Fitting a nanobody to an ABM domain

A protein surface that mixes hydrocarbon, charged groups and exposed backbone poses a double problem: a binder must cover the nonpolar parts closely while compensating any polar group that it strips of water. The target here, an ABM domain-containing protein from Hyphomicrobiales, presents such a surface where its helices meet its strands.

Target sequence: MQSKVIELVSFSLKPSADPGAFLSDNAAVEAFCRGQEGFVSRRLSRDDNGGWVDCVEWESMEAAQAAAKAIGKAEGVGPWLAAIDMDGLAMRHLTVQAAL

Starting nanobody: QVQLVETGGGLVQAGGSLRLSCAASGRSLSTYVVAWFRQAPGTEREFVALINPFDLTKYADSVKGRFVISRDNDKNMAYLQMNSLKSEDTAIYYCGATNRGSGRSRTSEDAYEYWGQGTQVTVSS

Computed backbone of the complex, before any changes:
Amino acid sequence: MQSKVIELVSFSLKPSADPGAFLSDNAAVEAFCRGQEGFVSRRLSRDDNGGWVDCVEWESMEAAQAAAKAIGKAEGVGPWLAAIDMDGLAMRHLTVQAAL
Amino acid sequence: QVQLVETGGGLVQAGGSLRLSCAASGRSLSTYVVAWFRQAPGTEREFVALINPFDLTKYADSVKGRFVISRDNDKNMAYLQMNSLKSEDTAIYYCGATNRGSGRSRTSEDAYEYWGQGTQVTVSS
Repeated sequence: MQSKVIELVSFSLKPSADPGAFLSDNAAVEAFCRGQEGFVSRRLSRDDNGGWVDCVEWESMEAAQAAAKAIGKAEGVGPWLAAIDMDGLAMRHLTVQAAL
Repeated sequence: QVQLVETGGGLVQAGGSLRLSCAASGRSLSTYVVAWFRQAPGTEREFVALINPFDLTKYADSVKGRFVISRDNDKNMAYLQMNSLKSEDTAIYYCGATNRGSGRSRTSEDAYEYWGQGTQVTVSS
């Protein structure tokens, strides 16, 4: 069995970005994820200080890496990505060690 | 801990092409921002190009349309294809990598925590 992978992306939005529009644009990312081989689940969350975390579960490291490479060219995702302050963006891929 | 090694530098005629490679070991670069910087004698390192984990790229104005950054995560490599080279492209080229959000511009060398030793590119007129 391949180990499942958590993709954890932390970021803030550009000062000019509207969080409501960002959440509306998120529909394109949902469609992208549902179309990706190995997608399991996703939770997009934010804190009280403008920090965001996108937490995605993949069936394998290969699936996680393929999706990360593909999303920048995905139809309709451009506005969602453009709202992100890329200077603060950090990504981790974490191999699941235990799950309920 | 990431170790980076640049290769592919050399002497080339103006108008020519070179491809630089950055080989990583220790950890996969798939979640890293990888950038190329260059340093001419008597100057600080200047930003050339970057590629982020989503394969989104950014270029210095001086190289747009001539240079292409890419990566191959399976080989743990990043590349800089340099076309239409000019004498002002002569420099030591460094690859840098980071996977942290530092709050610093990713076009600043201060944003990067790992560096290679550099490879010399010399463009003759």

Residues are numbered sequentially along each chain, not by an antibody scheme. All structures, and every gain, loss or tie in binding, are computed rather than measured.

At the outset, the nanobody's CDR1 loop meets target Gln65 and the strand from Met91 to His93. CDR2 sets Phe54 among hydrophobic side chains, and CDR3 extends Arg106 toward the target's backbone around Asp87. Each round mutates the working design, the best so far, and is compared with it.

The first round makes L56R in CDR2, and the nanobody is predicted to bind far more loosely. Leucine rests against target Gly72; arginine keeps that contact, hydrogen bonds to the glycine's backbone and reaches target Leu81. Placing a charge beside nonpolar surface may cost more than the new bond repays. Leu56 stays.

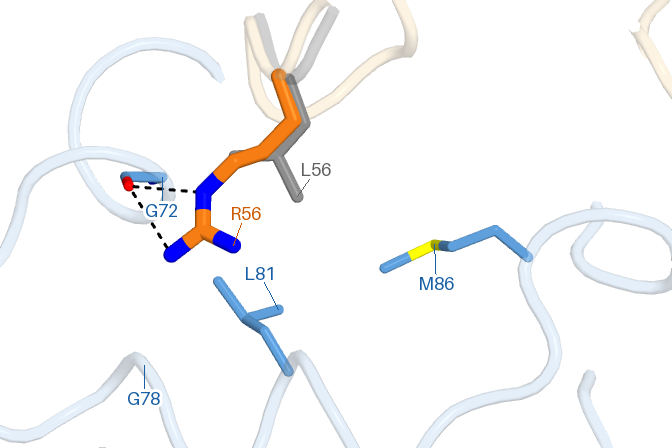
L56R beside target Gly72, Gly78, Leu81 and Met86, with the old side chain gray, the new one orange and the target's residues blue. The close-ups each come from a single predicted structure, whose polar contacts are dashed; a bond that most other predictions lack is treated as absent in the text.

Taken alone, K58R in CDR2 is expected to tighten binding. Lysine has no lasting contact with the target, whereas arginine forms a salt bridge with target Asp87. Both are positive, so the gain probably comes from the reach and shape of the guanidinium group. K58R enters the working design.

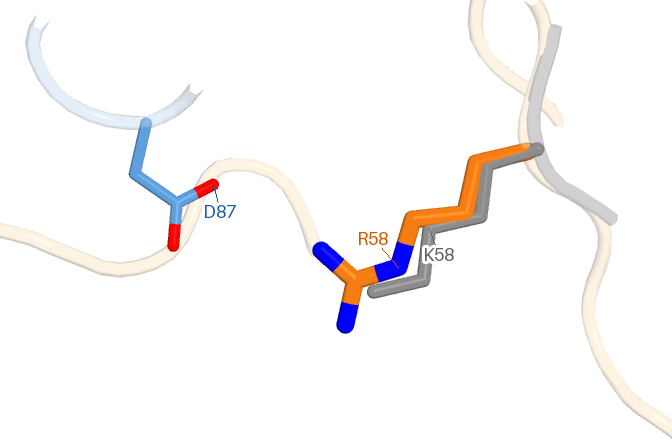
K58R with target Asp87.

If T31I in CDR1 and P53L in CDR2 are introduced together, the prediction is severe impairment. Thr31 lies along target Met91, Arg92 and His93, but isoleucine keeps only Met91. Leu53 adds target Leu89 to proline's contact with Met91, while the nanobody's Phe54 exchanges target Met91 for Met86. The extra bulk may displace the loops, though neither mutation can be blamed alone. Both are discarded.

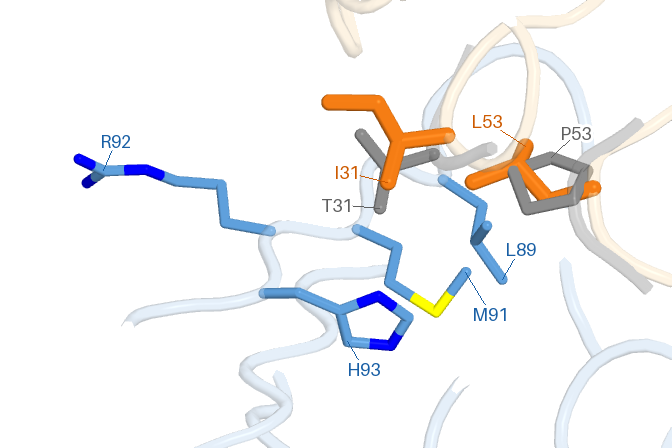
T31I and P53L with target Leu89, Met91, Arg92 and His93.

In a word, the predicted result of R106Y in CDR3 is worse. Arginine hydrogen bonds to the backbone of target Met86, Asp87 and Leu89, and its own backbone bonds to Asp87. Tyrosine lies against Met86 and Asp87 but retains only the bond to Leu89. A hydroxyl apparently cannot replace arginine's spread of donors, even though nanobody Ser105 gains a bond to target Asp87. Arg106 stays.

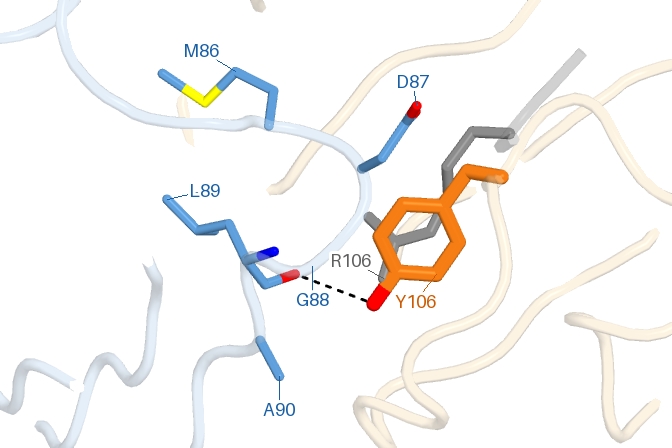
R106Y with target Met86, Asp87, Gly88, Leu89 and Ala90.

As for L56I combined with R106K, modelled binding is looser. Leu56 now only grazes target Gly72, Leu81 and Met86, and isoleucine grazes the latter two. Lys106 preserves the bonds to target Asp87 but loses those to the backbone of Met86 and Leu89. This suggests that positive charge is not enough, although the paired mutation prevents a firm assignment. Neither is kept.

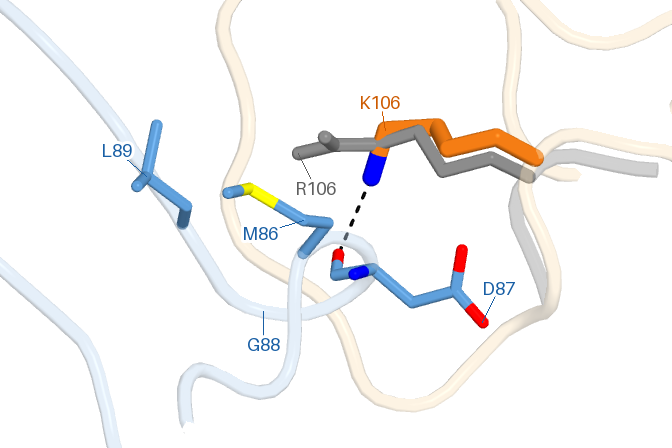
R106K with target Met86, Asp87, Gly88 and Leu89.

On its own, S30M in CDR1 is expected to weaken binding. Serine hydrogen bonds to target Gln65. Methionine touches target Met61, Gln65 and His93 but gives up that bond, which seems to be worth more than the wider contact. Ser30 remains.

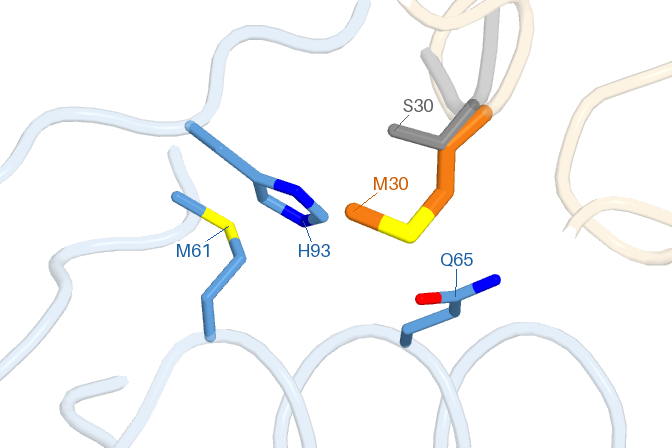
S30M with target Met61, Gln65 and His93.

If S28D is introduced in CDR1, the computed verdict is essentially no change. Serine has no regular partner on the target, while aspartate accepts a hydrogen bond from target Gln65. The cost of partly dehydrating a carboxylate may cancel the benefit, and the mutation is not adopted.

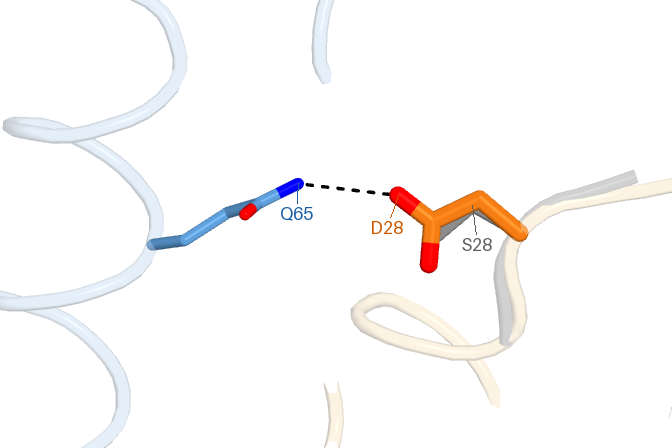
S28D with target Gln65.

For F54W in CDR2, the one-word prediction is better. Phenylalanine sits among target Val9, Ala68, Ile71, Leu81, Leu89 and Met91. Tryptophan keeps all of these and also reaches target Trp80, Ile84 and Met86. Its larger ring system appears to fill this hydrophobic pocket more completely. F54W joins K58R in the working design.

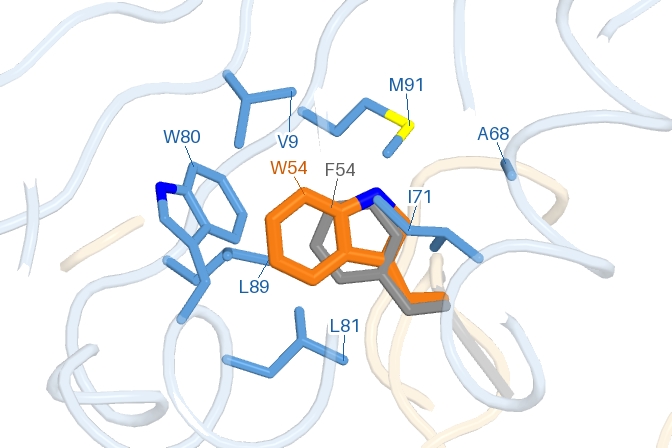
F54W with target Val9, Ala68, Ile71, Trp80, Leu81, Leu89 and Met91.

With L56V, the nanobody is predicted to hold the target more loosely. In the working design, leucine now lies against target Leu81 and Met86; valine merely brushes Met86. The shorter side chain probably leaves the pocket's rim less well covered, and leucine is retained.

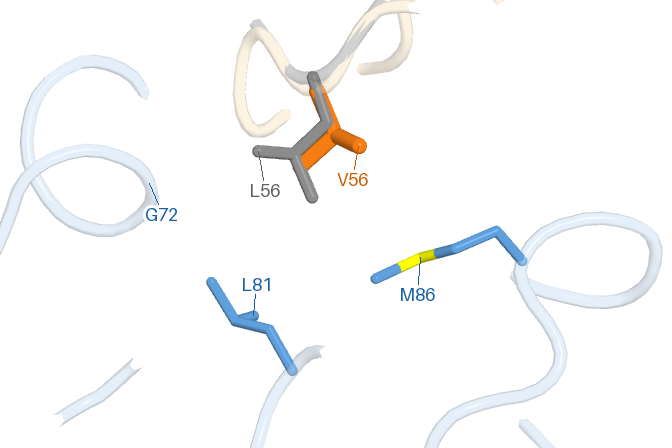
L56V with target Gly72, Leu81 and Met86.

Taken together, T31A and the CDR2 mutation D55Y are expected to leave binding about as it is. Ala31 keeps target Met91 but loses Arg92 and His93. Tyr55 replaces a salt bridge to target Lys69 with packing against Ala68 and Lys69. Both mutations could be neutral, or their effects could cancel. The pair is set aside.

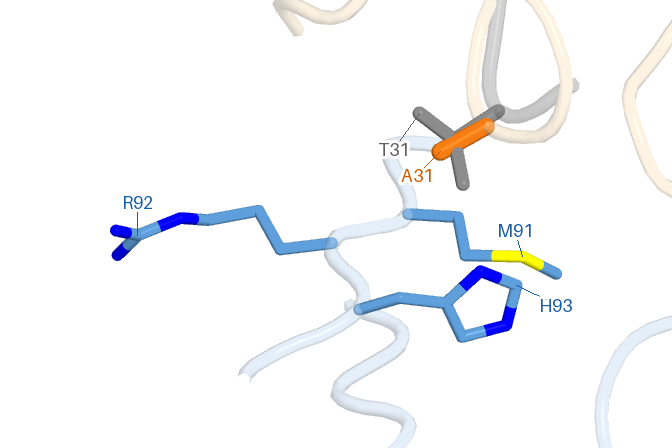
T31A with target Met91, Arg92 and His93.

If P53V is introduced, predicted binding stays about the same. Valine touches target Leu89 and Met91 just as proline now does, although neighboring Trp54 of the nanobody loses target Met91. One compact nonpolar residue seems able to stand in for another. The working design is unchanged.

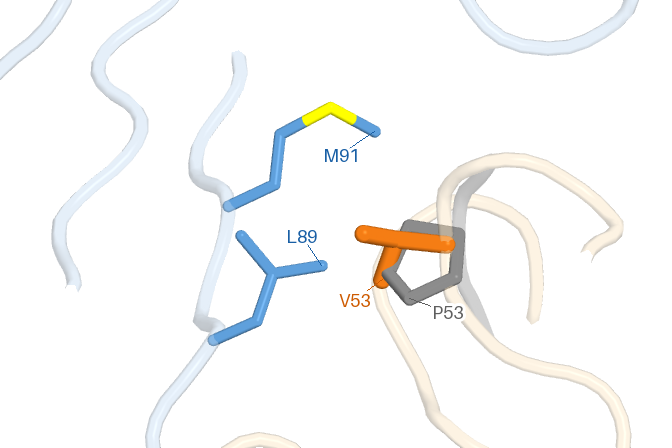
P53V with target Leu89 and Met91.

Put briefly, the prediction for L56W is much worse. Leucine's contacts with target Leu81 and Met86 give way to contacts with Met86 and Asp87, and the backbone of nanobody Arg106 loses its hydrogen bond to that aspartate. The large ring may crowd the polar region beside the pocket. It is rejected.

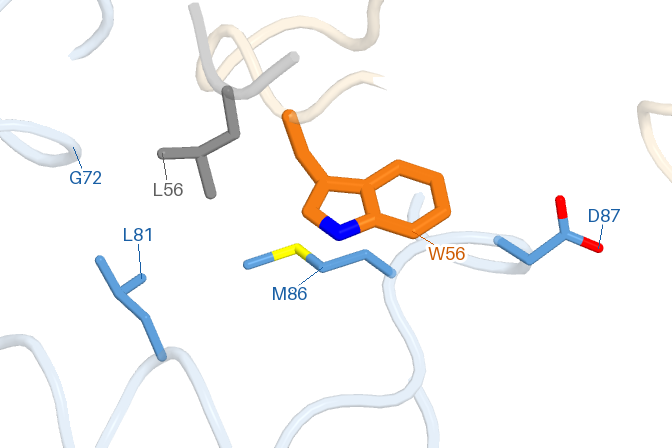
L56W with target Gly72, Leu81, Met86 and Asp87.

With N99M in CDR3, the variant is modelled to bind much like the working design. Asparagine skims target Ala90, and methionine skims Met91 and Arg92 as well. Such glancing contacts presumably bury too little surface to matter, and Asn99 stays.

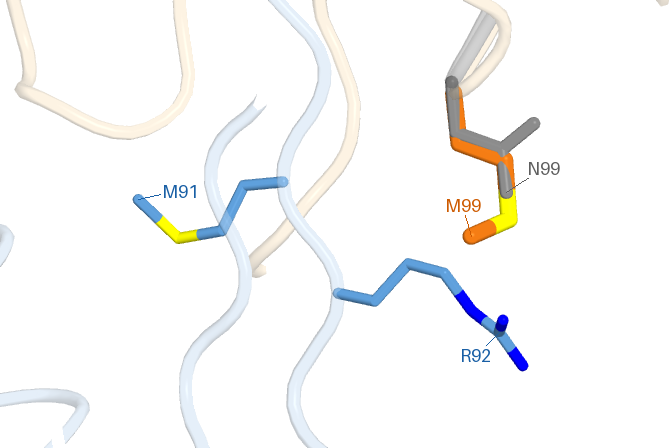
N99M with target Met91 and Arg92.

By itself, S105R in CDR3 is expected to match the working design in affinity. Serine and arginine each make only marginal contact with target Asp87, and no salt bridge forms. A nearby opposite charge seems to offer little without the geometry for pairing. Ser105 is kept.

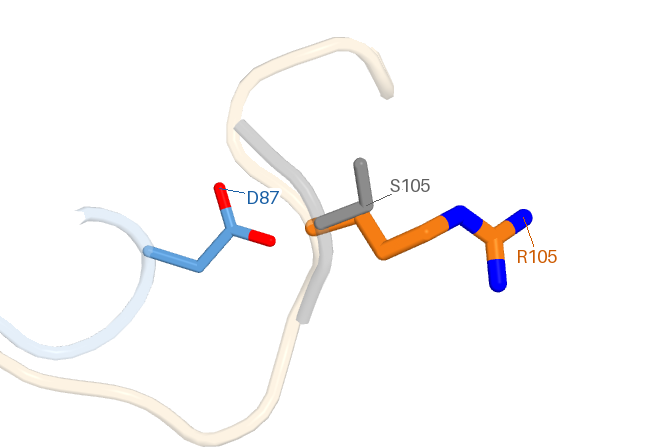
S105R with target Asp87.

If N52M is introduced in CDR2, the computed verdict is impairment. Methionine turns asparagine's faint contact with target Met86 into closer packing, and nanobody Thr31 gains a hydrogen bond to the backbone of target Met91. These contacts do not explain the loss. Asn52 remains.

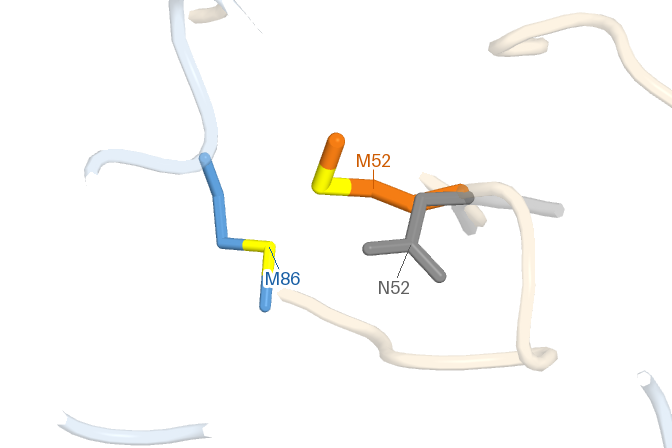
N52M with target Met86.

For W54Y with the CDR3 mutation G101I, the prediction comes down to weaker binding. Tyr54 gives up target Trp80, Ile84 and Met86, and nanobody Leu56 also loses Met86. Ile101 settles against target Gly88 and Ala90, which glycine scarcely reaches. A less completely filled pocket is a plausible cause, but the effects are not separated. Both mutations are dropped.

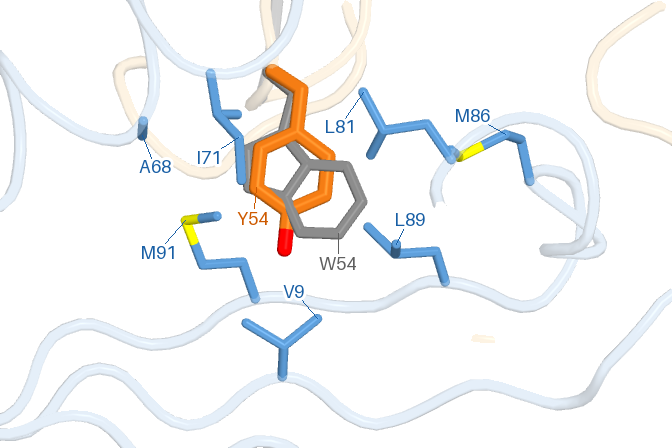
W54Y with target Val9, Ala68, Ile71, Leu81, Met86, Leu89 and Met91.

With P53V and D55Y together, the nanobody is predicted to bind more tightly. Val53 keeps target Met91 but loses Leu89, and nanobody Trp54 loses Met91. Tyr55 again trades the salt bridge for packing against target Ala68 and Lys69, perhaps because covering the helix is worth more than an exposed ion pair. Since P53V alone is neutral, D55Y appears to supply the gain, though it may need valine beside it. Both are carried forward.

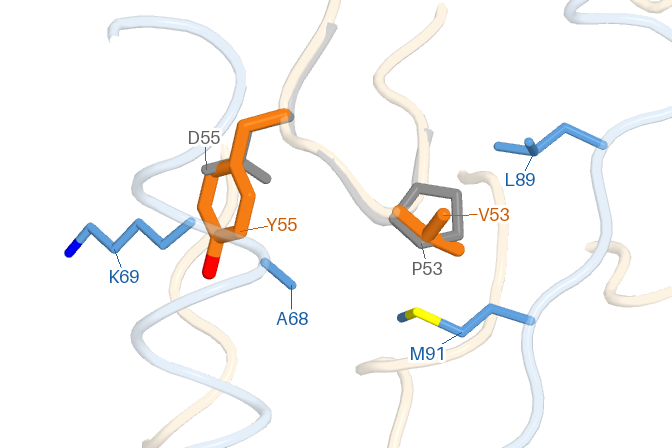
P53V and D55Y with target Ala68, Lys69, Leu89 and Met91.

Taken alone, L29I in CDR1 is expected to make little difference to binding. Neither side chain engages the target consistently, which may explain the tie, although nanobody Trp54 regains target Met91. Leu29 stays.

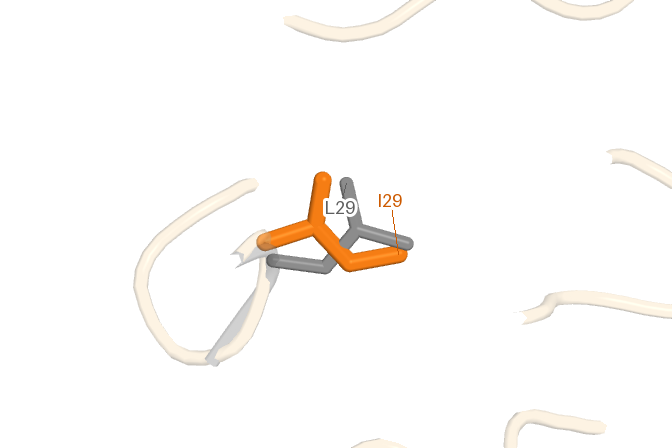
L29I, with no target residue close enough to be drawn.

The best design overall carries P53V, F54W, D55Y and K58R. It is predicted to bind far better than the starting nanobody, and its interface is modelled with confidence.

Final nanobody: QVQLVETGGGLVQAGGSLRLSCAASGRSLSTYVVAWFRQAPGTEREFVALINVWYLTRYADSVKGRFVISRDNDKNMAYLQMNSLKSEDTAIYYCGATNRGSGRSRTSEDAYEYWGQGTQVTVSS

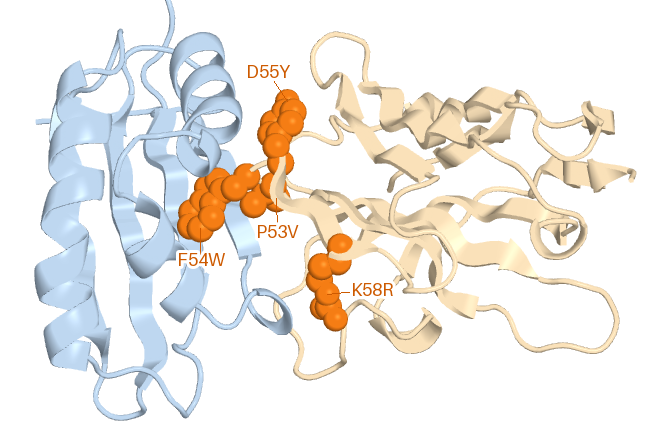
The final complex, with the target pale blue, the nanobody pale orange and the side chains that differ from the start as orange spheres.

The predictions favor a binder that fills the target's hydrophobic pocket with tryptophan at position 54 and engages the adjacent polar patch with arginines: Arg58 for the carboxylate of target Asp87, and Arg106 for the backbone around it. Beside the pocket, they favor compact Val53 together with aromatic Tyr55, and leucine at position 56. In CDR1, they favor small polar residues, with Ser30 bonding to target Gln65 and Thr31 lying along the target's strand.

They disfavor arginine, tryptophan or valine at binder position 56, tyrosine at 106, and methionine at 30 or 52, as well as the pairs T31I with P53L, L56I with R106K, and W54Y with G101I. Extra contacts at the periphery bring little predicted benefit. Added size appears to help where the target has room for it and the existing hydrogen bonds survive.